Self-study: a nanobody against DUF7344

The target is the DUF7344 domain-containing protein from Halorubrum; the binder is a nanobody. Both chains are numbered sequentially from the first residue shown.

Target sequence: MTAIQPTLWSRDNSVRLTVEDAVSVITNSRRRHIITLIEDRDEKMNVGELAEAIAAIEANKEIPEVSSEERKNVYIALTQLHLETLEESGAVTYHERSKHVDRGDTTSGLAQLIRHFESVCETETGNE

Starting binder sequence: EVQLVESGGGLVQAGGSLRLSCVASGIDDGLGDMAWYRQPPGNERDWVATIDDKGAYYADSVKGRFTVSRDNAKNTLYLQMNSLEPEDTATYYCWDLFRVIWGQGTLVTVSS

Every structure, contact and change in binding described here is calculated by a structure prediction model, and none of it has been measured in a laboratory.

1. Q: The first mutant carries Asp33Gly in CDR1 and Arg99Trp in CDR3 of the binder. In the starting design, the model cannot place either residue reliably against the target. How does the mutant compare with this first incumbent? A: It underperforms in silico, and the incumbent stays. Gly33 and Trp99 have no dependable placement either, so the contacts offer no explanation. Chemically, the pair removes one negative and one positive charge.

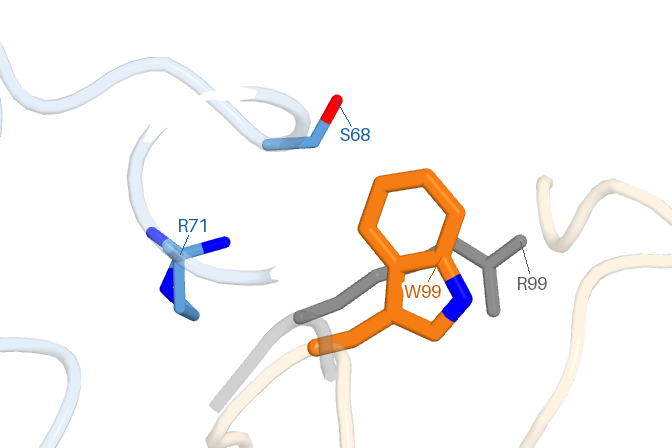
Close-up of Arg99Trp near the target's Ser68 and Arg71, with the old side chain in gray, the new one in orange and the target's residues in blue. Throughout, dashed lines are the polar contacts of just the one model drawn; the discussion ignores those that don't recur across predictions.

2. Q: Thr50, in CDR2, also lacks a reliable placement. What happens with the single mutation Thr50Lys, which swaps a small polar side chain for a long, positively charged one? A: Predicted binding is weaker, so Thr50 is kept. The model remains unsure where Lys50 sits, and the contacts cannot say why it does less well.

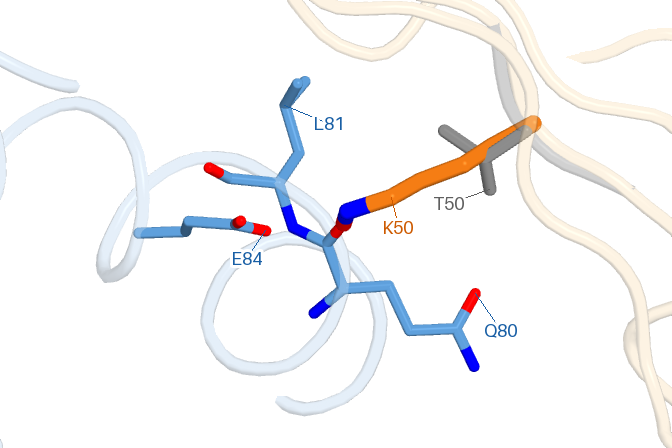
Close-up of Thr50Lys, the old binder laid onto the new pose, with the target's Gln80, Leu81 and Glu84.

3. Q: Trp95 opens CDR3, again without a trustworthy position. Trp95Tyr exchanges one aromatic side chain for a smaller one with a hydroxyl. Is the mutant expected to bind better or worse? A: It is expected to be a far stronger binder, and becomes the incumbent. Tyr95 now lies against the target's Asn46 and hydrogen-bonds to it. With only one mutation, the gain belongs to this position; a smaller ring may simply fit better here.

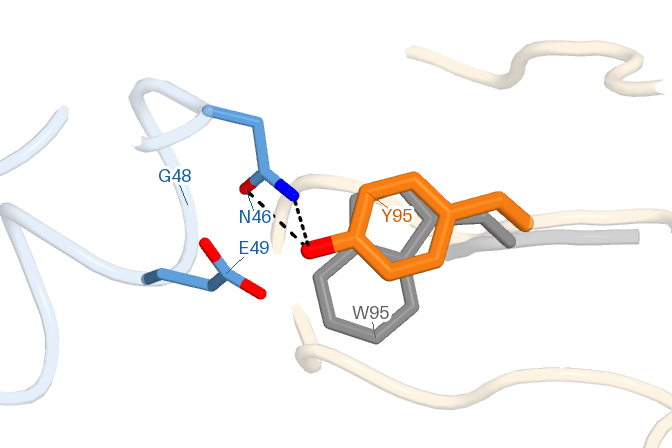
Close-up of Trp95Tyr with the target's Asn46, Gly48 and Glu49.

4. Q: Four mutations arrive together: Asp52Leu in CDR2, and Tyr95Ser, Phe98Tyr and Val100Thr in CDR3. In the incumbent, Asp52 forms a salt bridge with the target's Lys99, Tyr95 holds Asn46, Phe98 rests on Lys72 and Tyr75, and Val100 on Gly48 and Glu52. What is the combined effect? A: The mutant underperforms in silico by a wide margin, and none of the four is kept. The model loses its confident placement at all four positions. Losing the negative charge opposite Lys99 and the aromatic ring at Asn46 may both contribute, but the mutations are not separated.

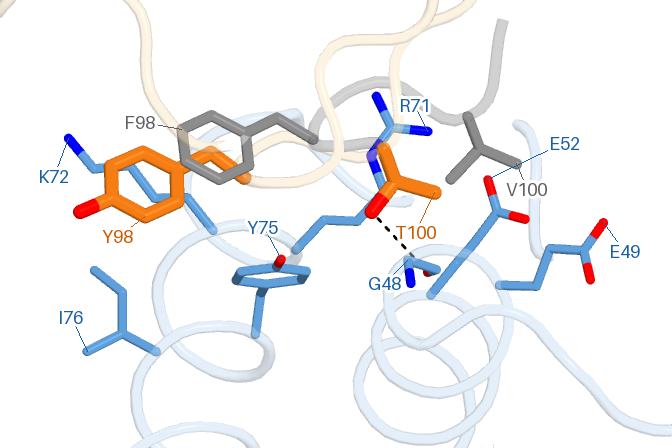
Close-up of Val100Thr and Phe98Tyr with the target's Gly48, Glu49, Glu52, Arg71, Lys72, Tyr75 and Ile76.

5. Q: The next mutant combines Asp33Asn, Thr50His, Tyr57Ala and Val100Thr. Asp33 hydrogen-bonds to the target's Tyr75, the Thr50 side chain to the backbone of Arg97, Tyr57 lies on Arg97, and Val100 touches Gly48 and Glu52. Does the set help? A: No; predicted binding is weaker, and the incumbent stands. Asn33 only grazes Tyr75, and His50 keeps Lys99 but loses the hydrogen bond. Ala57 still touches Arg97, while Thr100 adds a hydrogen bond to Glu52. Elsewhere, binder Asp52 no longer lies against Lys99. The lost polar contacts plausibly outweigh the one gained.

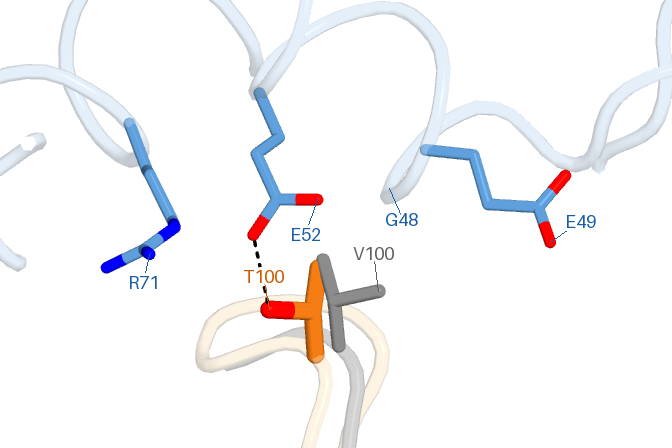
Close-up of Val100Thr with the target's Gly48, Glu49, Glu52 and Arg71.

6. Q: Two CDR3 mutations come next. Tyr95Phe removes the hydroxyl from the residue bonded to the target's Asn46, and Leu97Met alters a side chain resting on Asn46, Tyr75 and Lys99. How does the pair fare? A: It outperforms the incumbent in silico, so Phe95 and Met97 both carry forward. Phe95 still lies on Asn46 without the hydrogen bond, and Met97 keeps Tyr75 and Lys99. Binder Asp29 gains a salt bridge with the target's Lys72, an attraction of opposite charges that may help. The pair shares the credit.

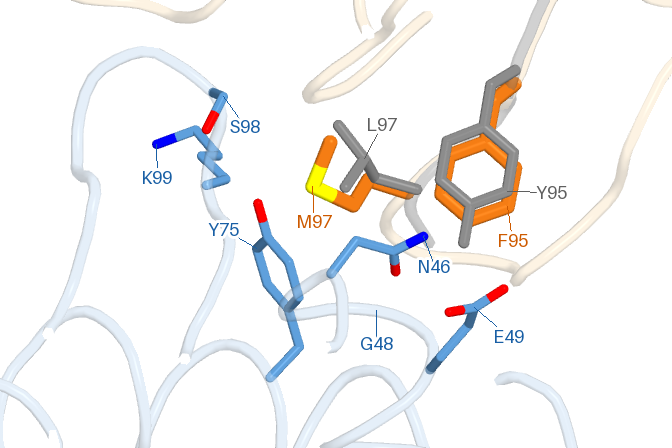
Close-up of Leu97Met and Tyr95Phe with the target's Asn46, Gly48, Glu49, Tyr75, Ser98 and Lys99.

7. Q: Now Tyr57His, Tyr58His, Phe95Gly and Val100Ala are made at once. Tyr57 lies on the target's Arg97, and Tyr58 hydrogen-bonds to Arg97 through its own backbone. Phe95 covers Asn46, and Val100 touches Gly48, Glu49 and Glu52. What follows? A: Predicted binding is much weaker, and all four are dropped. Gly95 has no steady contact, and Ala100 reaches only Gly48. His57 stays on Arg97, but His58 hardly meets it. The Asp29 salt bridge also disappears. Shrinking two CDR3 side chains probably gives up contact surface, though the histidines may matter too.

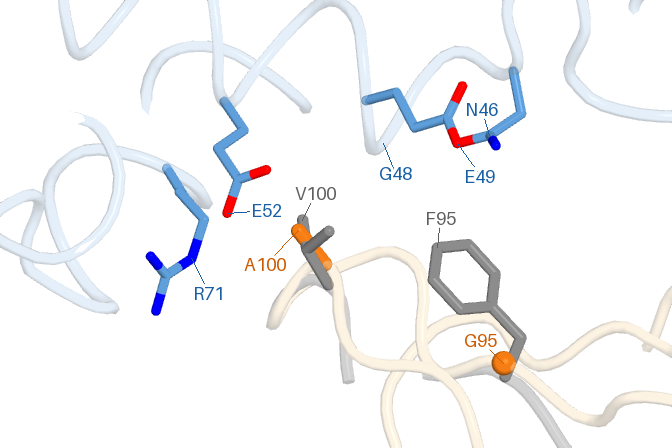
Close-up of Val100Ala and Phe95Gly with the target's Asn46, Gly48, Glu49, Glu52 and Arg71.

8. Q: Consider Tyr58Asp in CDR2 with Phe98Val in CDR3. Tyr58 offers a backbone hydrogen bond to the target's Arg97, and Phe98 rests on Lys72 and Tyr75. Which way does the prediction move? A: This mutant is expected to be a stronger binder, and the new incumbent has Asp58 and Val98. Val98 still covers Lys72 and Tyr75, but Asp58 shows no steady contact. The listed contacts therefore do not explain the gain, and neither mutation can claim it alone.

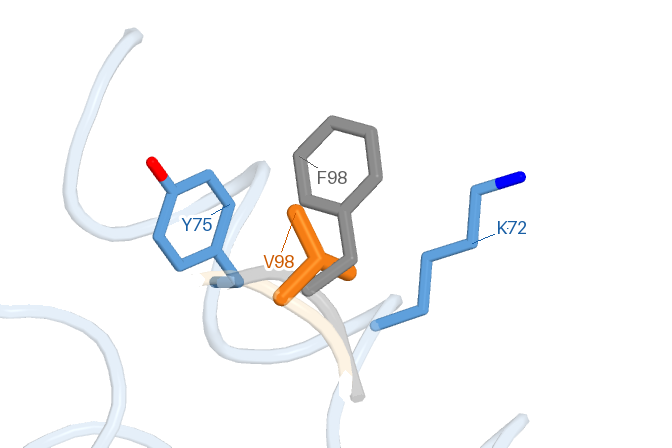
Close-up of Phe98Val with the target's Lys72 and Tyr75.

9. Q: Asp33Asn, Asp52Ser, Tyr57Leu and Phe95Leu are introduced together. Both aspartates form salt bridges with the target's Lys99, and Asp33 also bonds to Tyr75. Tyr57 lies on Arg97 and Phe95 on Asn46. Can the interface absorb this? A: The prediction says no: the mutant underperforms badly, and the incumbent is unchanged. No reliable placement remains at the four positions. Removing both negative charges facing Lys99 is a likely contributor, alongside the loss of two aromatic rings.

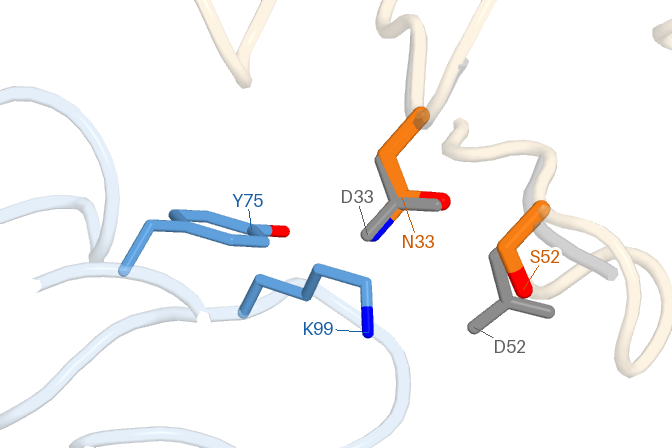
Close-up of Asp33Asn and Asp52Ser, the mutant laid onto the earlier design's pose, with the target's Tyr75 and Lys99.

10. Q: Another group pairs Asp29Thr and Asp33Trp in CDR1 with Lys54Asn and Tyr57Gln in CDR2. Asp29 now only brushes the target's Lys72, while Asp33 engages Tyr75 and Lys99. Lys54 forms a salt bridge with Glu96, and Tyr57 covers Arg97. What is the result? A: Predicted binding is far weaker, and nothing is kept. The model loses confidence in all four placements. The group removes charges that match opposite charges on the target, which may explain much of the drop, but no single mutation can be blamed.

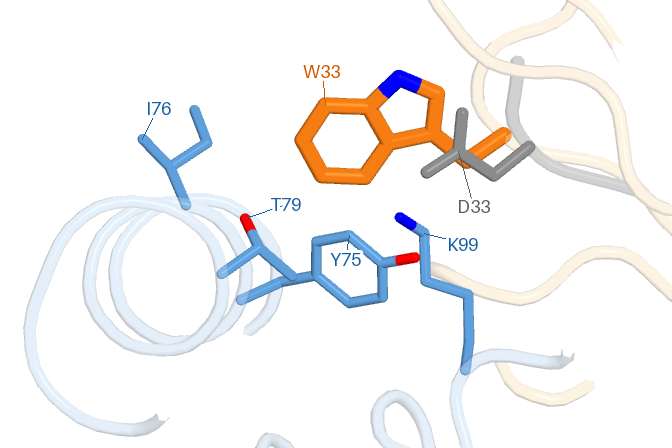
Close-up of Asp33Trp with the target's Tyr75, Ile76, Thr79 and Lys99.

11. Q: Phe95 still rests on the target's Asn46. What does Phe95Glu do alone, replacing an aromatic ring with a negative charge? A: It is expected to be a weaker binder, so Phe95 stays. Glu95 hydrogen-bonds to Asn46 but no longer lies against it, and neighboring Met97 loses Gly48. The hydrogen bond apparently does not repay the lost aromatic surface.

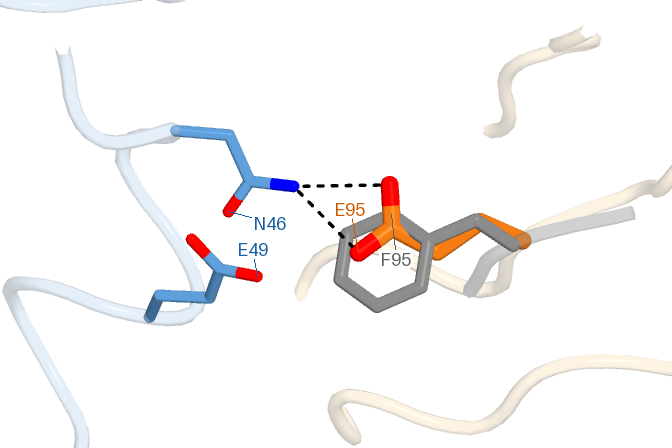
Close-up of Phe95Glu with the target's Asn46 and Glu49.

12. Q: Phe95Trp and Met97Phe enlarge two CDR3 side chains. Phe95 covers the target's Asn46; Met97 touches Asn46, Gly48, Tyr75 and Lys99. Does extra aromatic bulk change the prediction? A: Hardly: the mutant performs on a par with the incumbent, which is retained. Trp95 hydrogen-bonds to Asn46 and also reaches Gly48 and Glu49, while Phe97 gives up Gly48. Contacts gained and lost may roughly cancel.

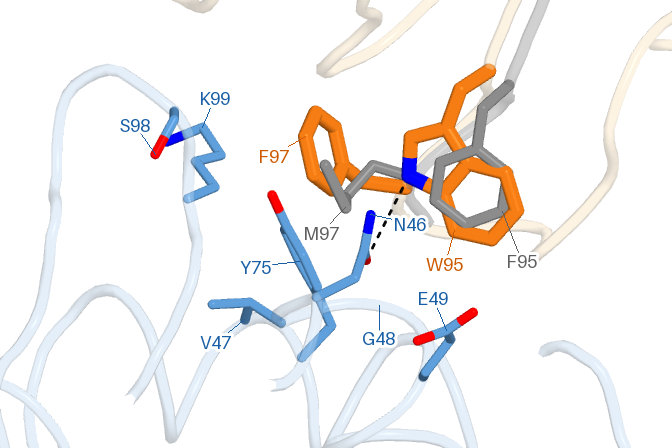
Close-up of Met97Phe and Phe95Trp with the target's Asn46, Val47, Gly48, Glu49, Tyr75, Ser98 and Lys99.

13. Q: Asp33Glu and Asp52Glu keep their negative charges but lengthen the side chains that meet the target's Lys99. Tyr57Met and Phe95Asn replace aromatic residues at Arg97 and Asn46. Is charge enough? A: Not in this company; predicted binding is much weaker, and the incumbent holds. Glu52 keeps its salt bridge, but Glu33 loses Lys99 and retains only Tyr75. Met57 still covers Arg97, and Asn95 merely hydrogen-bonds to Asn46. Thr50 also loses its contacts with Arg97 and Lys99. The longer acids may fit less well, but the lost rings confound the comparison.

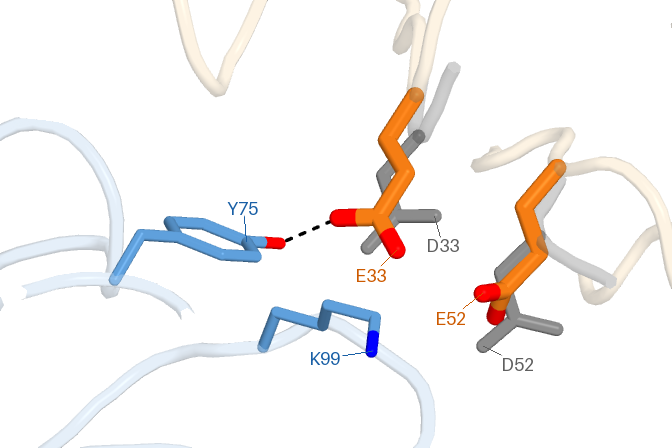
Close-up of Asp33Glu and Asp52Glu with the target's Tyr75 and Lys99.

14. Q: Thr50Ala meets Arg99Lys. The Thr50 side chain hydrogen-bonds to the backbone of the target's Arg97 and lies on Lys99, whereas Arg99 only skims Arg71. How does this pair do? A: It underperforms by a large margin, and neither mutation is adopted. Ala50 barely reaches Arg97, Lys99 of the binder is no closer to Arg71, and Asp33 slips off the target's Lys99. Alanine cannot make the lost side-chain hydrogen bond, which may contribute, but the two mutations are not separated.

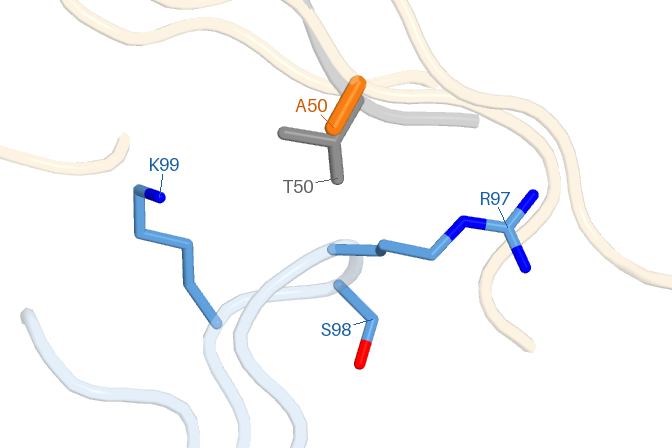
Close-up of Thr50Ala with the target's Arg97, Ser98 and Lys99.

15. Q: What does Phe95Trp do without a partner, at the position covering the target's Asn46? A: Predicted binding is weaker, and Phe95 remains. Trp95 bonds to Asn46 and adds Glu49, yet Asp33, Trp47 and Met97 each lose a contact elsewhere. The larger ring may disturb its surroundings. Since mutant 12 matches its incumbent with the same tryptophan, Met97Phe seems to offset some of the cost.

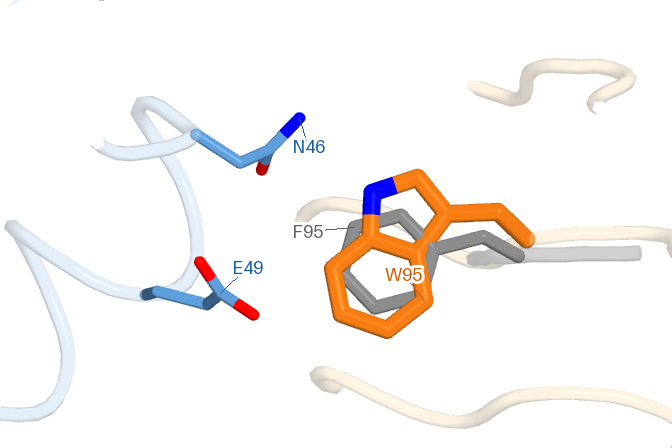
Close-up of Phe95Trp with the target's Asn46 and Glu49.

16. Q: The same Phe95Trp now comes with Tyr57Phe, which strips the hydroxyl from the ring lying on the target's Arg97. Does the pair differ from the incumbent? A: Yes, it is expected to be a much weaker binder, and is set aside. Phe57 still covers Arg97, and Trp95 again meets Asn46 and Glu49. Thr50 loses Lys99 and Met97 loses Gly48. As tryptophan alone costs less, losing the Tyr57 hydroxyl probably adds to the harm.

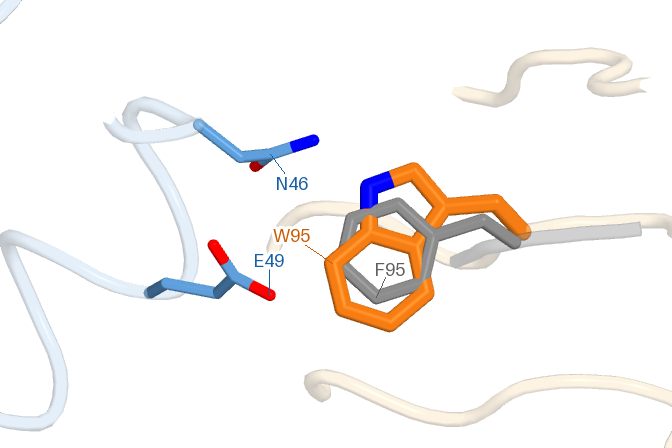
Close-up of Phe95Trp with the target's Asn46 and Glu49.

17. Q: Arg99 sits near the target's Arg71, like charge beside like, and scarcely touches it. What does Arg99Glu do alone? A: Essentially nothing to predicted binding, so the incumbent keeps Arg99. Yet Glu99 forms a salt bridge and a backbone hydrogen bond with Arg71, plus a hydrogen bond to Ser68. Opposite charges explain the new salt bridge; the contacts do not explain why the prediction stays level.

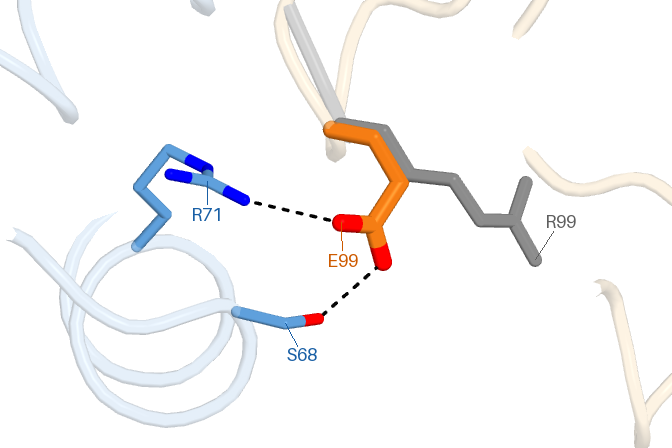
Close-up of Arg99Glu with the target's Ser68 and Arg71.

18. Q: Arg99His is joined by Val100Asn. Arg99 skims the target's Arg71, and Val100 nestles on Gly48, Glu49 and Glu52. What does the model predict? A: Much weaker binding, and both mutations are discarded. His99 gains a backbone hydrogen bond to Arg71, and Asn100 keeps its neighbors while bonding to Glu52. Trp47, Thr50 and Met97 each lose a contact. Putting a polar side chain in place of greasy valine may be unfavorable, but the pair is unresolved.

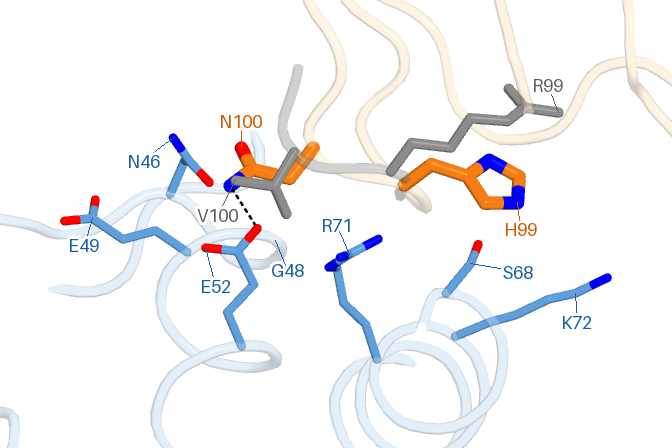
Close-up of Val100Asn and Arg99His with the target's Asn46, Gly48, Glu49, Glu52, Ser68, Arg71 and Lys72.

19. Q: Thr50Ala, Met97Phe, Val98Phe and Arg99Glu are combined. Thr50 bonds to the backbone of the target's Arg97 and touches Lys99. Met97 covers Asn46, Gly48, Tyr75 and Lys99; Val98 covers Lys72 and Tyr75; Arg99 skims Arg71. Where does this lead? A: The mutant outperforms the incumbent in silico, and all four mutations are kept. Ala50 gives up most of its contact, and Phe97 leaves Gly48. Phe98 holds Lys72 and Tyr75, while Glu99 engages Ser68 and Arg71. Larger aromatic surfaces and a better charge match may together outweigh the losses, but the credit is shared.

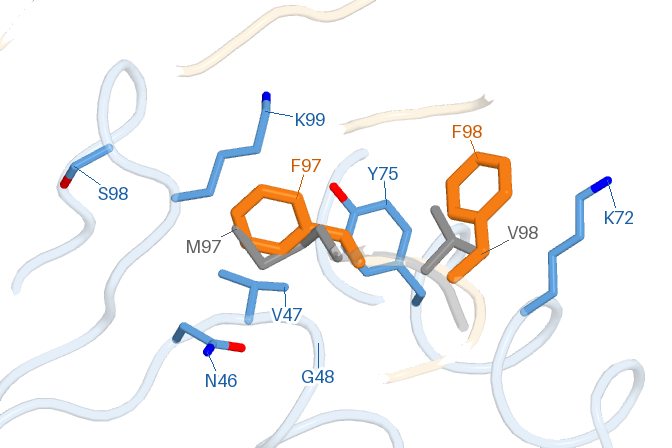
Close-up of Met97Phe and Val98Phe with the target's Asn46, Val47, Gly48, Lys72, Tyr75, Ser98 and Lys99.

The best design overall is mutant 19, which is predicted to bind far more strongly than the starting design. It differs from the start by Thr50Ala, Tyr58Asp, Trp95Phe, Leu97Phe and Arg99Glu.

Final binder sequence: EVQLVESGGGLVQAGGSLRLSCVASGIDDGLGDMAWYRQPPGNERDWVAAIDDKGAYDADSVKGRFTVSRDNAKNTLYLQMNSLEPEDTATYYCFDFFEVIWGQGTLVTVSS

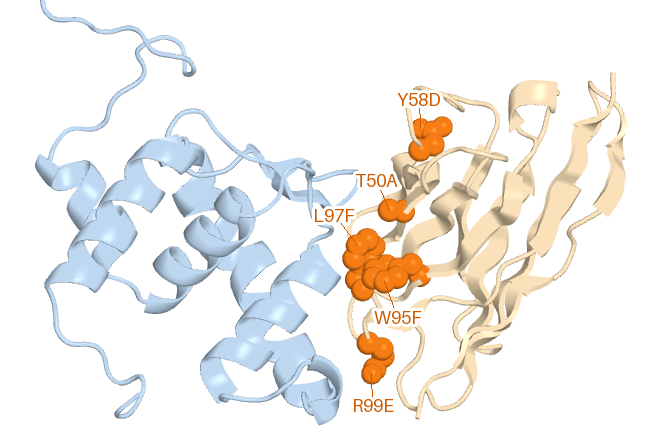
The whole final complex, with the target in pale blue, the binder in pale orange and the side chains that differ from the start as orange spheres.

What does this target want from a binder? The predictions favor negative charge against its basic residues. Asp33 and Asp52 both meet Lys99, and every replacement tried at either position belongs to a weaker mutant, though always in company. Glu99 suits Arg71, but makes no difference alone. In the final model, Asp58 also pairs with Arg97.

CDR3 supplies the greasy surface. Position 95 favors a mid-sized aromatic side chain over Asn46: tyrosine far surpasses tryptophan at the start, phenylalanine follows in a stronger pair, and tryptophan or glutamate alone then weakens the prediction. Phenylalanine looks suitable at 97, and position 98 accepts phenylalanine or valine, although those gains come in groups. Val100 is best left alone, since threonine, alanine and asparagine appear only in weaker mutants.

Tyr57 is also worth keeping over Arg97, as all six substitutes occur in weaker groups. Position 50 is less clear: lysine alone is unfavorable, whereas alanine appears in both a much weaker pair and the best design. The predictions advise against stripping the acids that face Lys99, shrinking residue 95, or trading greasy contact for a lone hydrogen bond.